Interviewer: The target is Nitrosopumilus output domain-containing protein.

Target sequence: MENYTVKRALVAVIIERTLNEFGKAEYREVENRLESEYGIYFTDCLENPEYFKRVIQDIYGNAHKQILEKINDYLGELREQKDYSDFIKILEHTN

Starting nanobody sequence: EVQLVESGGGLVQAGGSLRLSCVASGITSSNQLYAWYRQPPGNERDWVATIHRDITAYADSVKGRFTVSRDNAKNTLYLQMNSLEPEDTATYYCWDLVREIWGQGTLVTVSS

Here is the predicted structure of the unmutated complex.
Amino acid sequence: MENYTVKRALVAVIIERTLNEFGKAEYREVENRLESEYGIYFTDCLENPEYFKRVIQDIYGNAHKQILEKINDYLGELREQKDYSDFIKILEHTN
Amino acid sequence: EVQLVESGGGLVQAGGSLRLSCVASGITSSNQLYAWYRQPPGNERDWVATIHRDITAYADSVKGRFTVSRDNAKNTLYLQMNSLEPEDTATYYCWDLVREIWGQGTLVTVSS
Repeated sequence: MENYTVKRALVAVIIERTLNEFGKAEYREVENRLESEYGIYFTDCLENPEYFKRVIQDIYGNAHKQILEKINDYLGELREQKDYSDFIKILEHTN
Repeated sequence: EVQLVESGGGLVQAGGSLRLSCVASGITSSNQLYAWYRQPPGNERDWVATIHRDITAYADSVKGRFTVSRDNAKNTLYLQMNSLEPEDTATYYCWDLVREIWGQGTLVTVSS
């Protein structure tokens, strides 16, 4: 049965929690950029990792690597599941 | 063998509260990834809430009204349901997302 809704929701909460820890102004800017540029929300980032990656690279510059590290920490053992590991691999892929 | 047993369902008036329990048993439970689903009469199962460690996520329809939590000492997952509405009427299931195991379900009926 479909449990992808759960994965989308967990990833969204992890992203929101992570970004809030790095600053509410930047959190809101990411939210706004995802919506304005791609028409997506945090709940869409699991299936749109490239859009999310681009936005956090633009807003945080090199500090986006600290964002990814924290997302990895929150994911923990979830990374053993393919959907989560594929998501993080795309985010970690350098230009 | 891992088993999930839900309890705490019943009949409640709109605006009321219930707390559901899901007891997990079996060999080693380092698993910290569980969910609550519900199946309204005549409808498909809908996701309600998920807990991963101390991270929780909720369906929009229950945000602010429902809270998922866990007591590791008792191997028990809870769903606190407040401000219940007739639309919350359903059989509630807990789900082990790692082992893909369902509980038997517990019926919640919310009367207007």

Every structure and every ranking discussed here is computed; none of it is measured in a laboratory.

Interviewer: Counting residues straight along each chain, the first trial makes three replacements in the nanobody: leucine 33 to valine in CDR1, and threonine 50 to tyrosine and threonine 56 to serine in CDR2. How does it fare?

Designer: It ranks far worse, so the starting design remains the best design so far. There, the binder's Leu33 rests on the target's Leu78, Thr50 sits against Val6 and Leu10, and Thr56 only grazes Val13. With the replacements, the model finds no binding arrangement it can trust. Tyrosine is much larger than threonine and may crowd position 50, but the three changes can't be separated.

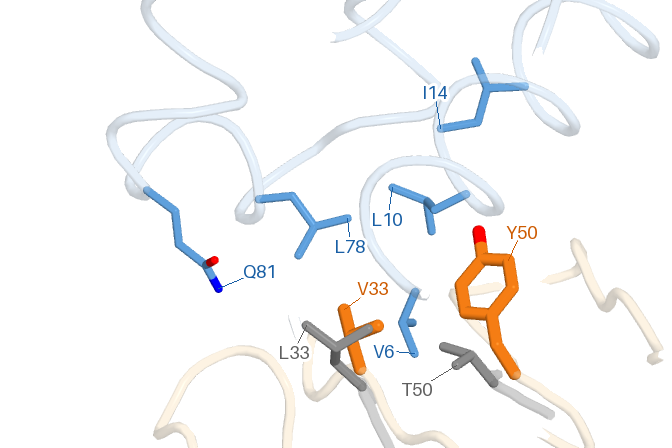
Threonine 50 to tyrosine and leucine 33 to valine, old side chains gray and new ones orange, near the target's Val6, Leu10 and Leu78 in blue. In every panel, a dashed line is a polar contact in that particular model; the text goes by what most predictions agree on, which may be fewer bonds.

Interviewer: The next trial also starts from that design: leucine 33 to valine, threonine 50 to tryptophan, and aspartate 54 to glutamine, the last two in CDR2. What happens?

Designer: The calculation strongly disfavors it, and nothing is carried forward. Again no reliable pose emerges. Asp54 of the binder forms a salt bridge with the target's Arg17, and glutamine, being uncharged, cannot replace it. That loss may contribute, alongside the bulk of tryptophan at 50.

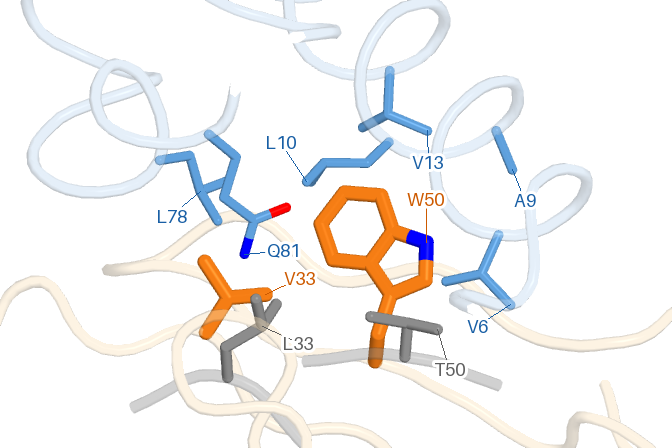
Threonine 50 to tryptophan and leucine 33 to valine, near the target's Val6, Leu10 and Leu78.

Interviewer: Now leucine 33 to lysine, threonine 50 to aspartate, and isoleucine 55 to leucine, still on the starting design. Is that any different?

Designer: No, it too ranks far worse, and the starting design stands. Ile55, in CDR2, lies against the target's Val13, Ile14 and Tyr74. The model loses a dependable pose for the whole trio. A likely reason is that lysine and aspartate bring charge to places that face Leu78, Val6 and Leu10, all nonpolar.

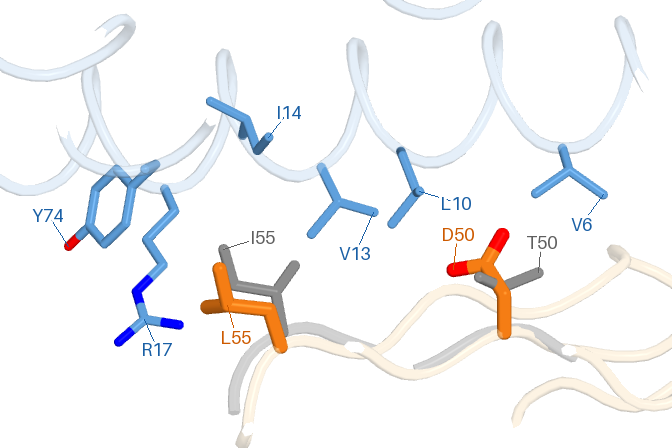
Isoleucine 55 to leucine and threonine 50 to aspartate, laid onto the earlier design's pose, near the target's Val6, Leu10, Val13, Ile14 and Tyr74.

Interviewer: The next trial has a single replacement, leucine 33 to alanine. Where does it land?

Designer: It ranks better and becomes the best design so far. Ala33 still touches the target's Leu78, despite being smaller. Elsewhere, the backbone of the binder's Leu97, in CDR3, gains a hydrogen bond to Gln81, while Thr50 lets go of Leu10. The smaller side chain may let the loops settle more comfortably.

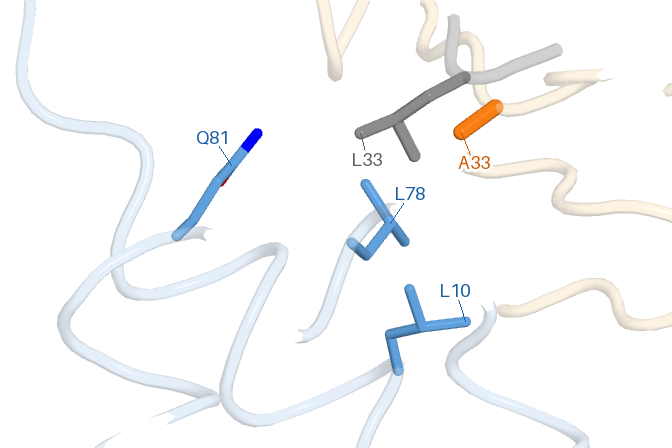
Leucine 33 to alanine, near the target's Leu10, Leu78 and Gln81.

Interviewer: From there, what does alanine 33 to valine do?

Designer: This one is heavily disfavored by the calculation, so alanine stays. The listed contacts don't show why: Val33 still meets the target's Leu78, and Thr50 even regains Leu10. Valine's extra bulk may fit poorly in this setting, though that is only an inference.

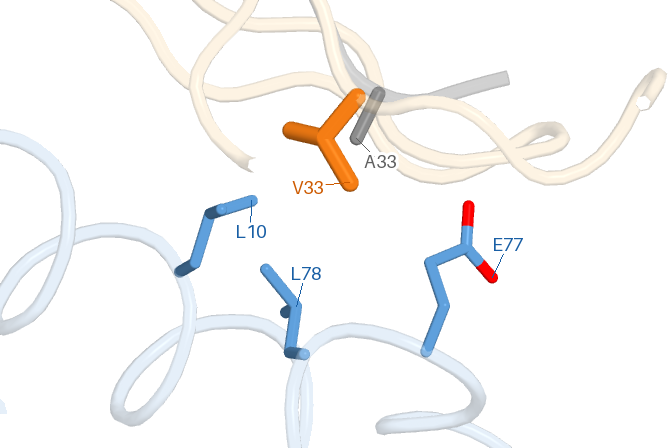
Alanine 33 to valine, near the target's Leu10, Glu77 and Leu78.

Interviewer: Isoleucine 55 to leucine returns, this time by itself. What is the result?

Designer: It ranks better, and Leu55 is carried forward with Ala33. Leucine keeps all of isoleucine's neighbors on the target: Val13, Ile14, Arg17 and Tyr74. The design gives up a hydrogen bond from His52 to the backbone of Leu75 and a salt bridge between Arg53 and Glu77, so the contacts don't account for the gain. Leucine's different shape may simply suit this patch better.

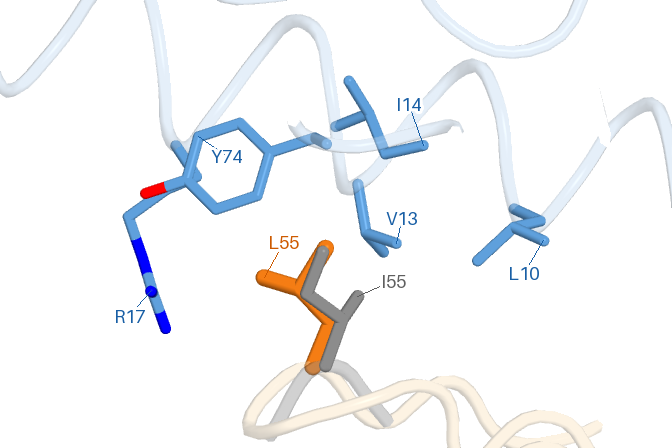
Isoleucine 55 to leucine, near the target's Val13, Ile14, Arg17 and Tyr74.

Interviewer: On that new best, the next trial combines alanine 33 to tryptophan, leucine 55 to glutamate, and glutamate 100 to glutamine in CDR3. How does the trio do?

Designer: Far worse, and the best design so far is unchanged. No trustworthy pose survives. Glutamate puts a charge where Leu55 has mostly nonpolar surroundings, and that may hurt. Glu100 only skims Asn3 and Gln81 beforehand. The trial can't say which replacement matters most.

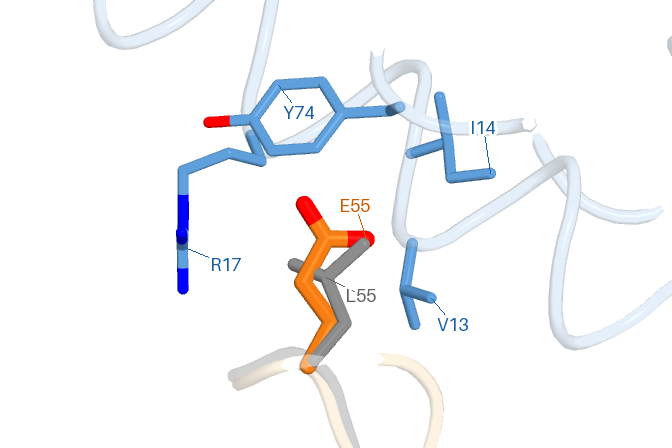
Leucine 55 to glutamate, laid onto the earlier design's pose, near the target's Val13, Ile14, Arg17 and Tyr74.

Interviewer: Alanine 33 to valine is tried again, now with Leu55 in place. Does the new context matter?

Designer: Apparently not: it still ranks far worse, and Ala33 is kept. The contact with the target's Leu78 is present before and after, so the contact list again offers no explanation. Added bulk at 33 remains a plausible suspect here.

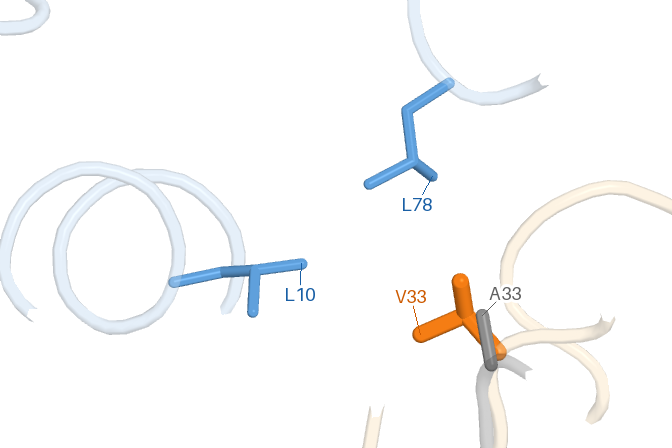
Alanine 33 to valine with Leu55 present, near the target's Leu10 and Leu78.

Interviewer: And alanine 33 to methionine, a longer nonpolar side chain?

Designer: The calculation disfavors it by a wide margin, leaving Ala33 in the best design so far. Met33 also reaches Leu78, so merely touching that residue is not enough. Its greater size may be the trouble.

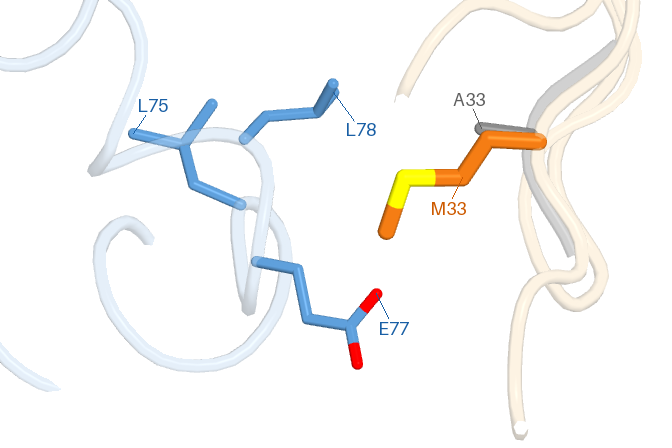
Alanine 33 to methionine, near the target's Leu75, Glu77 and Leu78.

Interviewer: Moving to CDR2, what comes of histidine 52 to tyrosine?

Designer: It ranks worse, and His52 stays. Both side chains lie on the target's Leu10 and Leu78, and both hydrogen-bond to its backbone, histidine at Tyr74 and tyrosine at Leu75. Meanwhile, Ala33 loses its contact with Leu78. The larger tyrosine may disturb that neighboring fit.

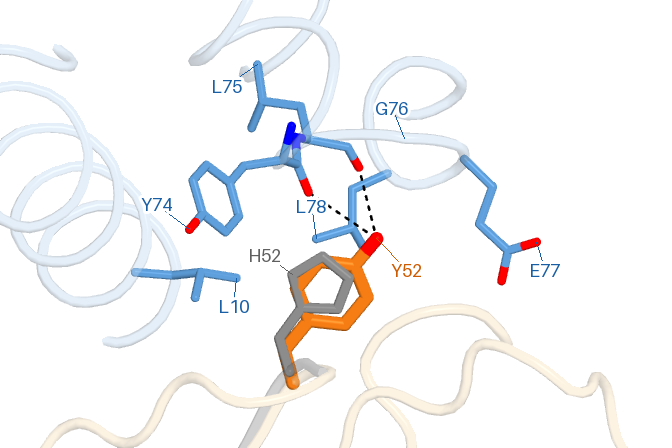
Histidine 52 to tyrosine, near the target's Leu10, Tyr74, Leu75 and Leu78.

Interviewer: What about asparagine 31 to glycine, in CDR1?

Designer: The ranking hardly moves, and the replacement is not carried forward. Neither residue holds a steady contact with the target, which fits the indifferent result.

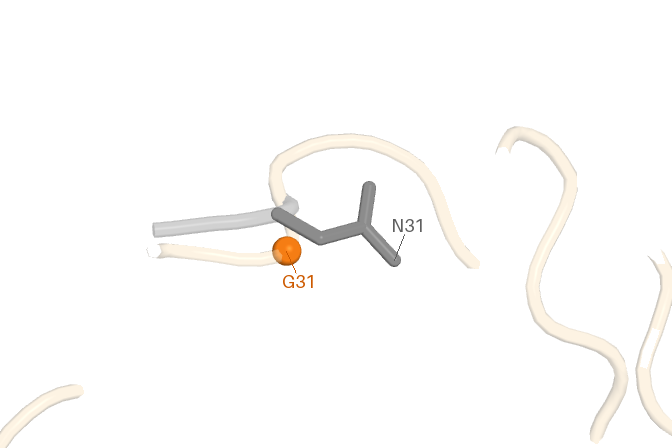
Asparagine 31 to glycine, with no target residue close enough to be drawn.

Interviewer: Next, three CDR2 replacements together: aspartate 54 to glutamate, leucine 55 to tryptophan, and threonine 56 to serine. What do they do?

Designer: Together they rank far worse, so none is kept. Trp55 holds the same target neighbors as Leu55, Ser56 brushes Val13 as Thr56 does, and Arg53 gains contact with Tyr74. The clear loss is at 54, where glutamate no longer makes aspartate's salt bridge with Arg17. It has the same charge but a longer side chain, which may not fit the same space. Still, the trial doesn't isolate that replacement.

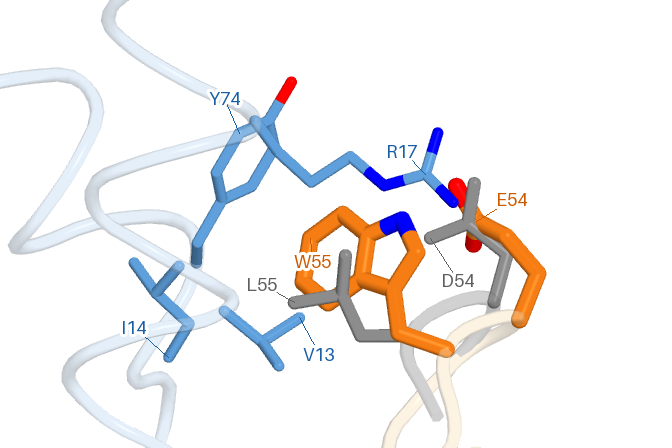
Leucine 55 to tryptophan and aspartate 54 to glutamate, near the target's Val13, Ile14, Arg17 and Tyr74.

Interviewer: In CDR3, how does valine 98 to isoleucine compare?

Designer: It comes out about level with the best design so far, which stays as it is. Ile98 keeps valine's contact with the target's Leu78 and adds one with Glu77. The two side chains are similar in size and both nonpolar, so a small effect is unsurprising.

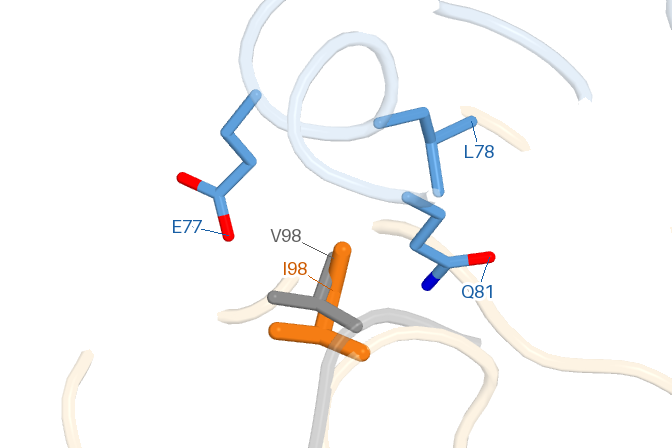
Valine 98 to isoleucine, near the target's Glu77, Leu78 and Gln81.

Interviewer: Another combination: serine 29 to leucine and alanine 33 to isoleucine in CDR1, with histidine 52 to phenylalanine. What is the verdict?

Designer: It ranks worse and is set aside. Ile33 reaches Leu10 as well as Leu78, and there are new contacts at Thr50, Ala57 and Leu97, while residue 29 touches nothing steadily. Against that, Phe52 keeps Leu10 and Leu78 but loses the hydrogen bond to Tyr74's backbone, which its side chain cannot make. The hydrogen bonds from Arg53 to Asp73's backbone and from Leu97's backbone to Gln81 go too. Lost polar contacts may outweigh the added nonpolar ones.

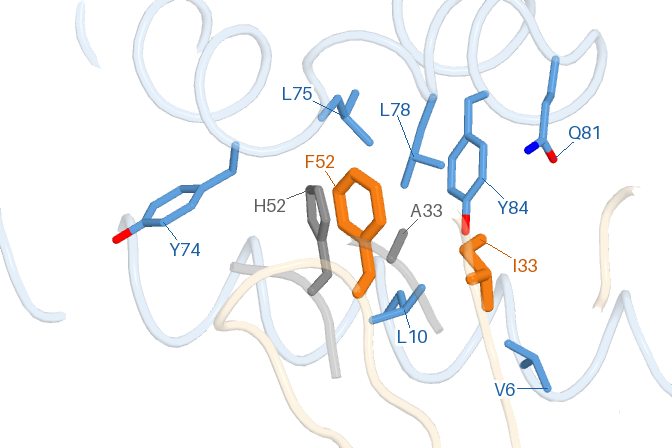
Histidine 52 to phenylalanine and alanine 33 to isoleucine, near the target's Leu10, Tyr74, Leu75 and Leu78.

Interviewer: Alanine 33 to lysine, alone this time?

Designer: Far worse, and Ala33 remains. The model no longer offers a credible pose. Lysine's long, charged side chain is probably a poor match for the nonpolar Leu78.

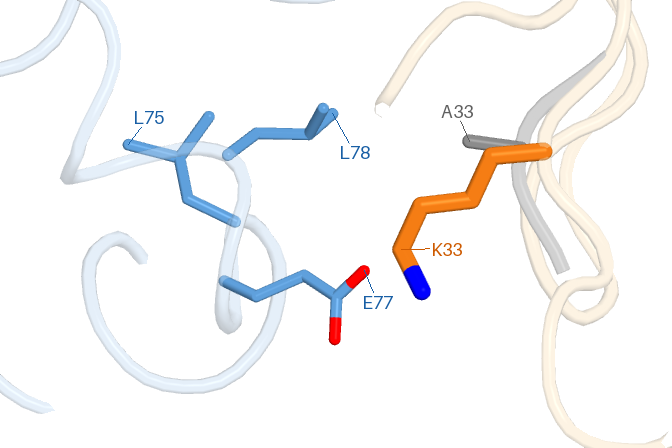
Alanine 33 to lysine, near the target's Leu75, Glu77 and Leu78.

Interviewer: Then histidine 52 to tryptophan?

Designer: It is disfavored by the calculation, and His52 holds its place. Trp52 retains the contacts with Leu10 and Leu78 and the hydrogen bond to Tyr74's backbone, and Arg53 gains Tyr74. But Ala33 loses Leu78, and Thr50 loses Val6. Tryptophan's size may push these neighbors out of position.

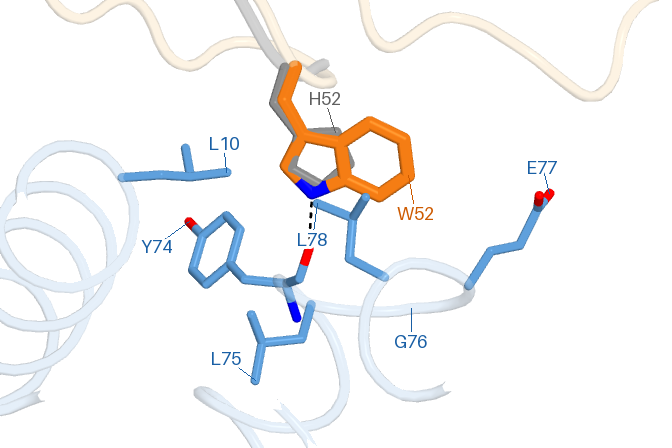
Histidine 52 to tryptophan, near the target's Leu10, Tyr74, Leu75 and Leu78.

Interviewer: Now alanine 33 to valine and histidine 52 to tyrosine are combined with leucine 97 to aspartate in CDR3. Where does that leave us?

Designer: The combination ranks better, and all three replacements enter the best design so far. Val33 touches Leu10 and Leu78. Tyr52 spans Leu10, Leu75 and Leu78 and hydrogen-bonds to Leu75's backbone. Asp97 keeps Leu97's contact with Val6 and adds a salt bridge with Lys7, a pairing of opposite charges that may help. The costs include Leu97's backbone hydrogen bond to Gln81 and Arg53's to the backbone of Asp73. Val33 and Tyr52 each rank worse alone, so the benefit seems to depend on the combination. Asp97 is never tested alone, so it can't be given the credit.

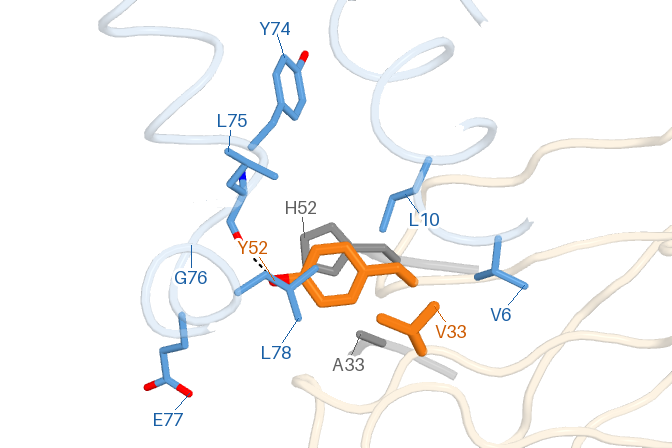
Histidine 52 to tyrosine and alanine 33 to valine, near the target's Leu10, Tyr74, Leu75 and Leu78.

Interviewer: Which design is best overall?

Designer: That last combination, which is predicted to rank far better than the start. It carries Val33, Tyr52, Leu55 and Asp97.

Final nanobody sequence: EVQLVESGGGLVQAGGSLRLSCVASGITSSNQVYAWYRQPPGNERDWVATIYRDLTAYADSVKGRFTVSRDNAKNTLYLQMNSLEPEDTATYYCWDDVREIWGQGTLVTVSS

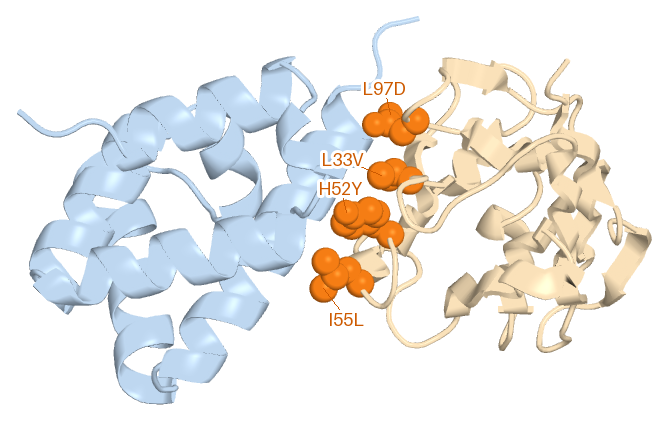
The whole final complex, target pale blue and nanobody pale orange, with the side chains that differ from the start as orange spheres.

Interviewer: So what does this target want from a binder?

Designer: The predictions favor a mostly nonpolar surface with a few well-placed polar contacts. Position 33 faces Leu78 and wants a small, nonpolar side chain. Alanine beats leucine there, while valine is favored only alongside Tyr52 and Asp97. Methionine and lysine do badly alone, and tryptophan and isoleucine fall in losing combinations.

At 52, the predictions favor a ring that also hydrogen-bonds to the target's backbone around Tyr74 and Leu75. Histidine suits Ala33, and tyrosine works in the final combination. Tryptophan ranks worse even with its hydrogen bond, so that bond alone is not enough.

Position 55 favors leucine against Ile14, Arg17 and Tyr74. Aspartate at 54 pairs with Arg17, and both trials that replace it rank far worse, though always with other changes. Aspartate at 97 can reach Lys7, with its separate value unknown.

Threonine at 50 sits by Val6. Tyrosine, tryptophan and aspartate there all appear in failed combinations, so caution is sensible, not certainty. The framework's Tyr37 and Trp47 also contact the Val6, Thr5 and Ala9 area, but no trial tests them.

Positions 31 and 98 tolerate the one replacement tried at each. However, Asn31 contacts Glu77 in the final model, so its tolerance may not carry over. Above all, avoid charge against the Leu78 patch, and don't judge a replacement by its contacts alone: several keep them and still rank far worse.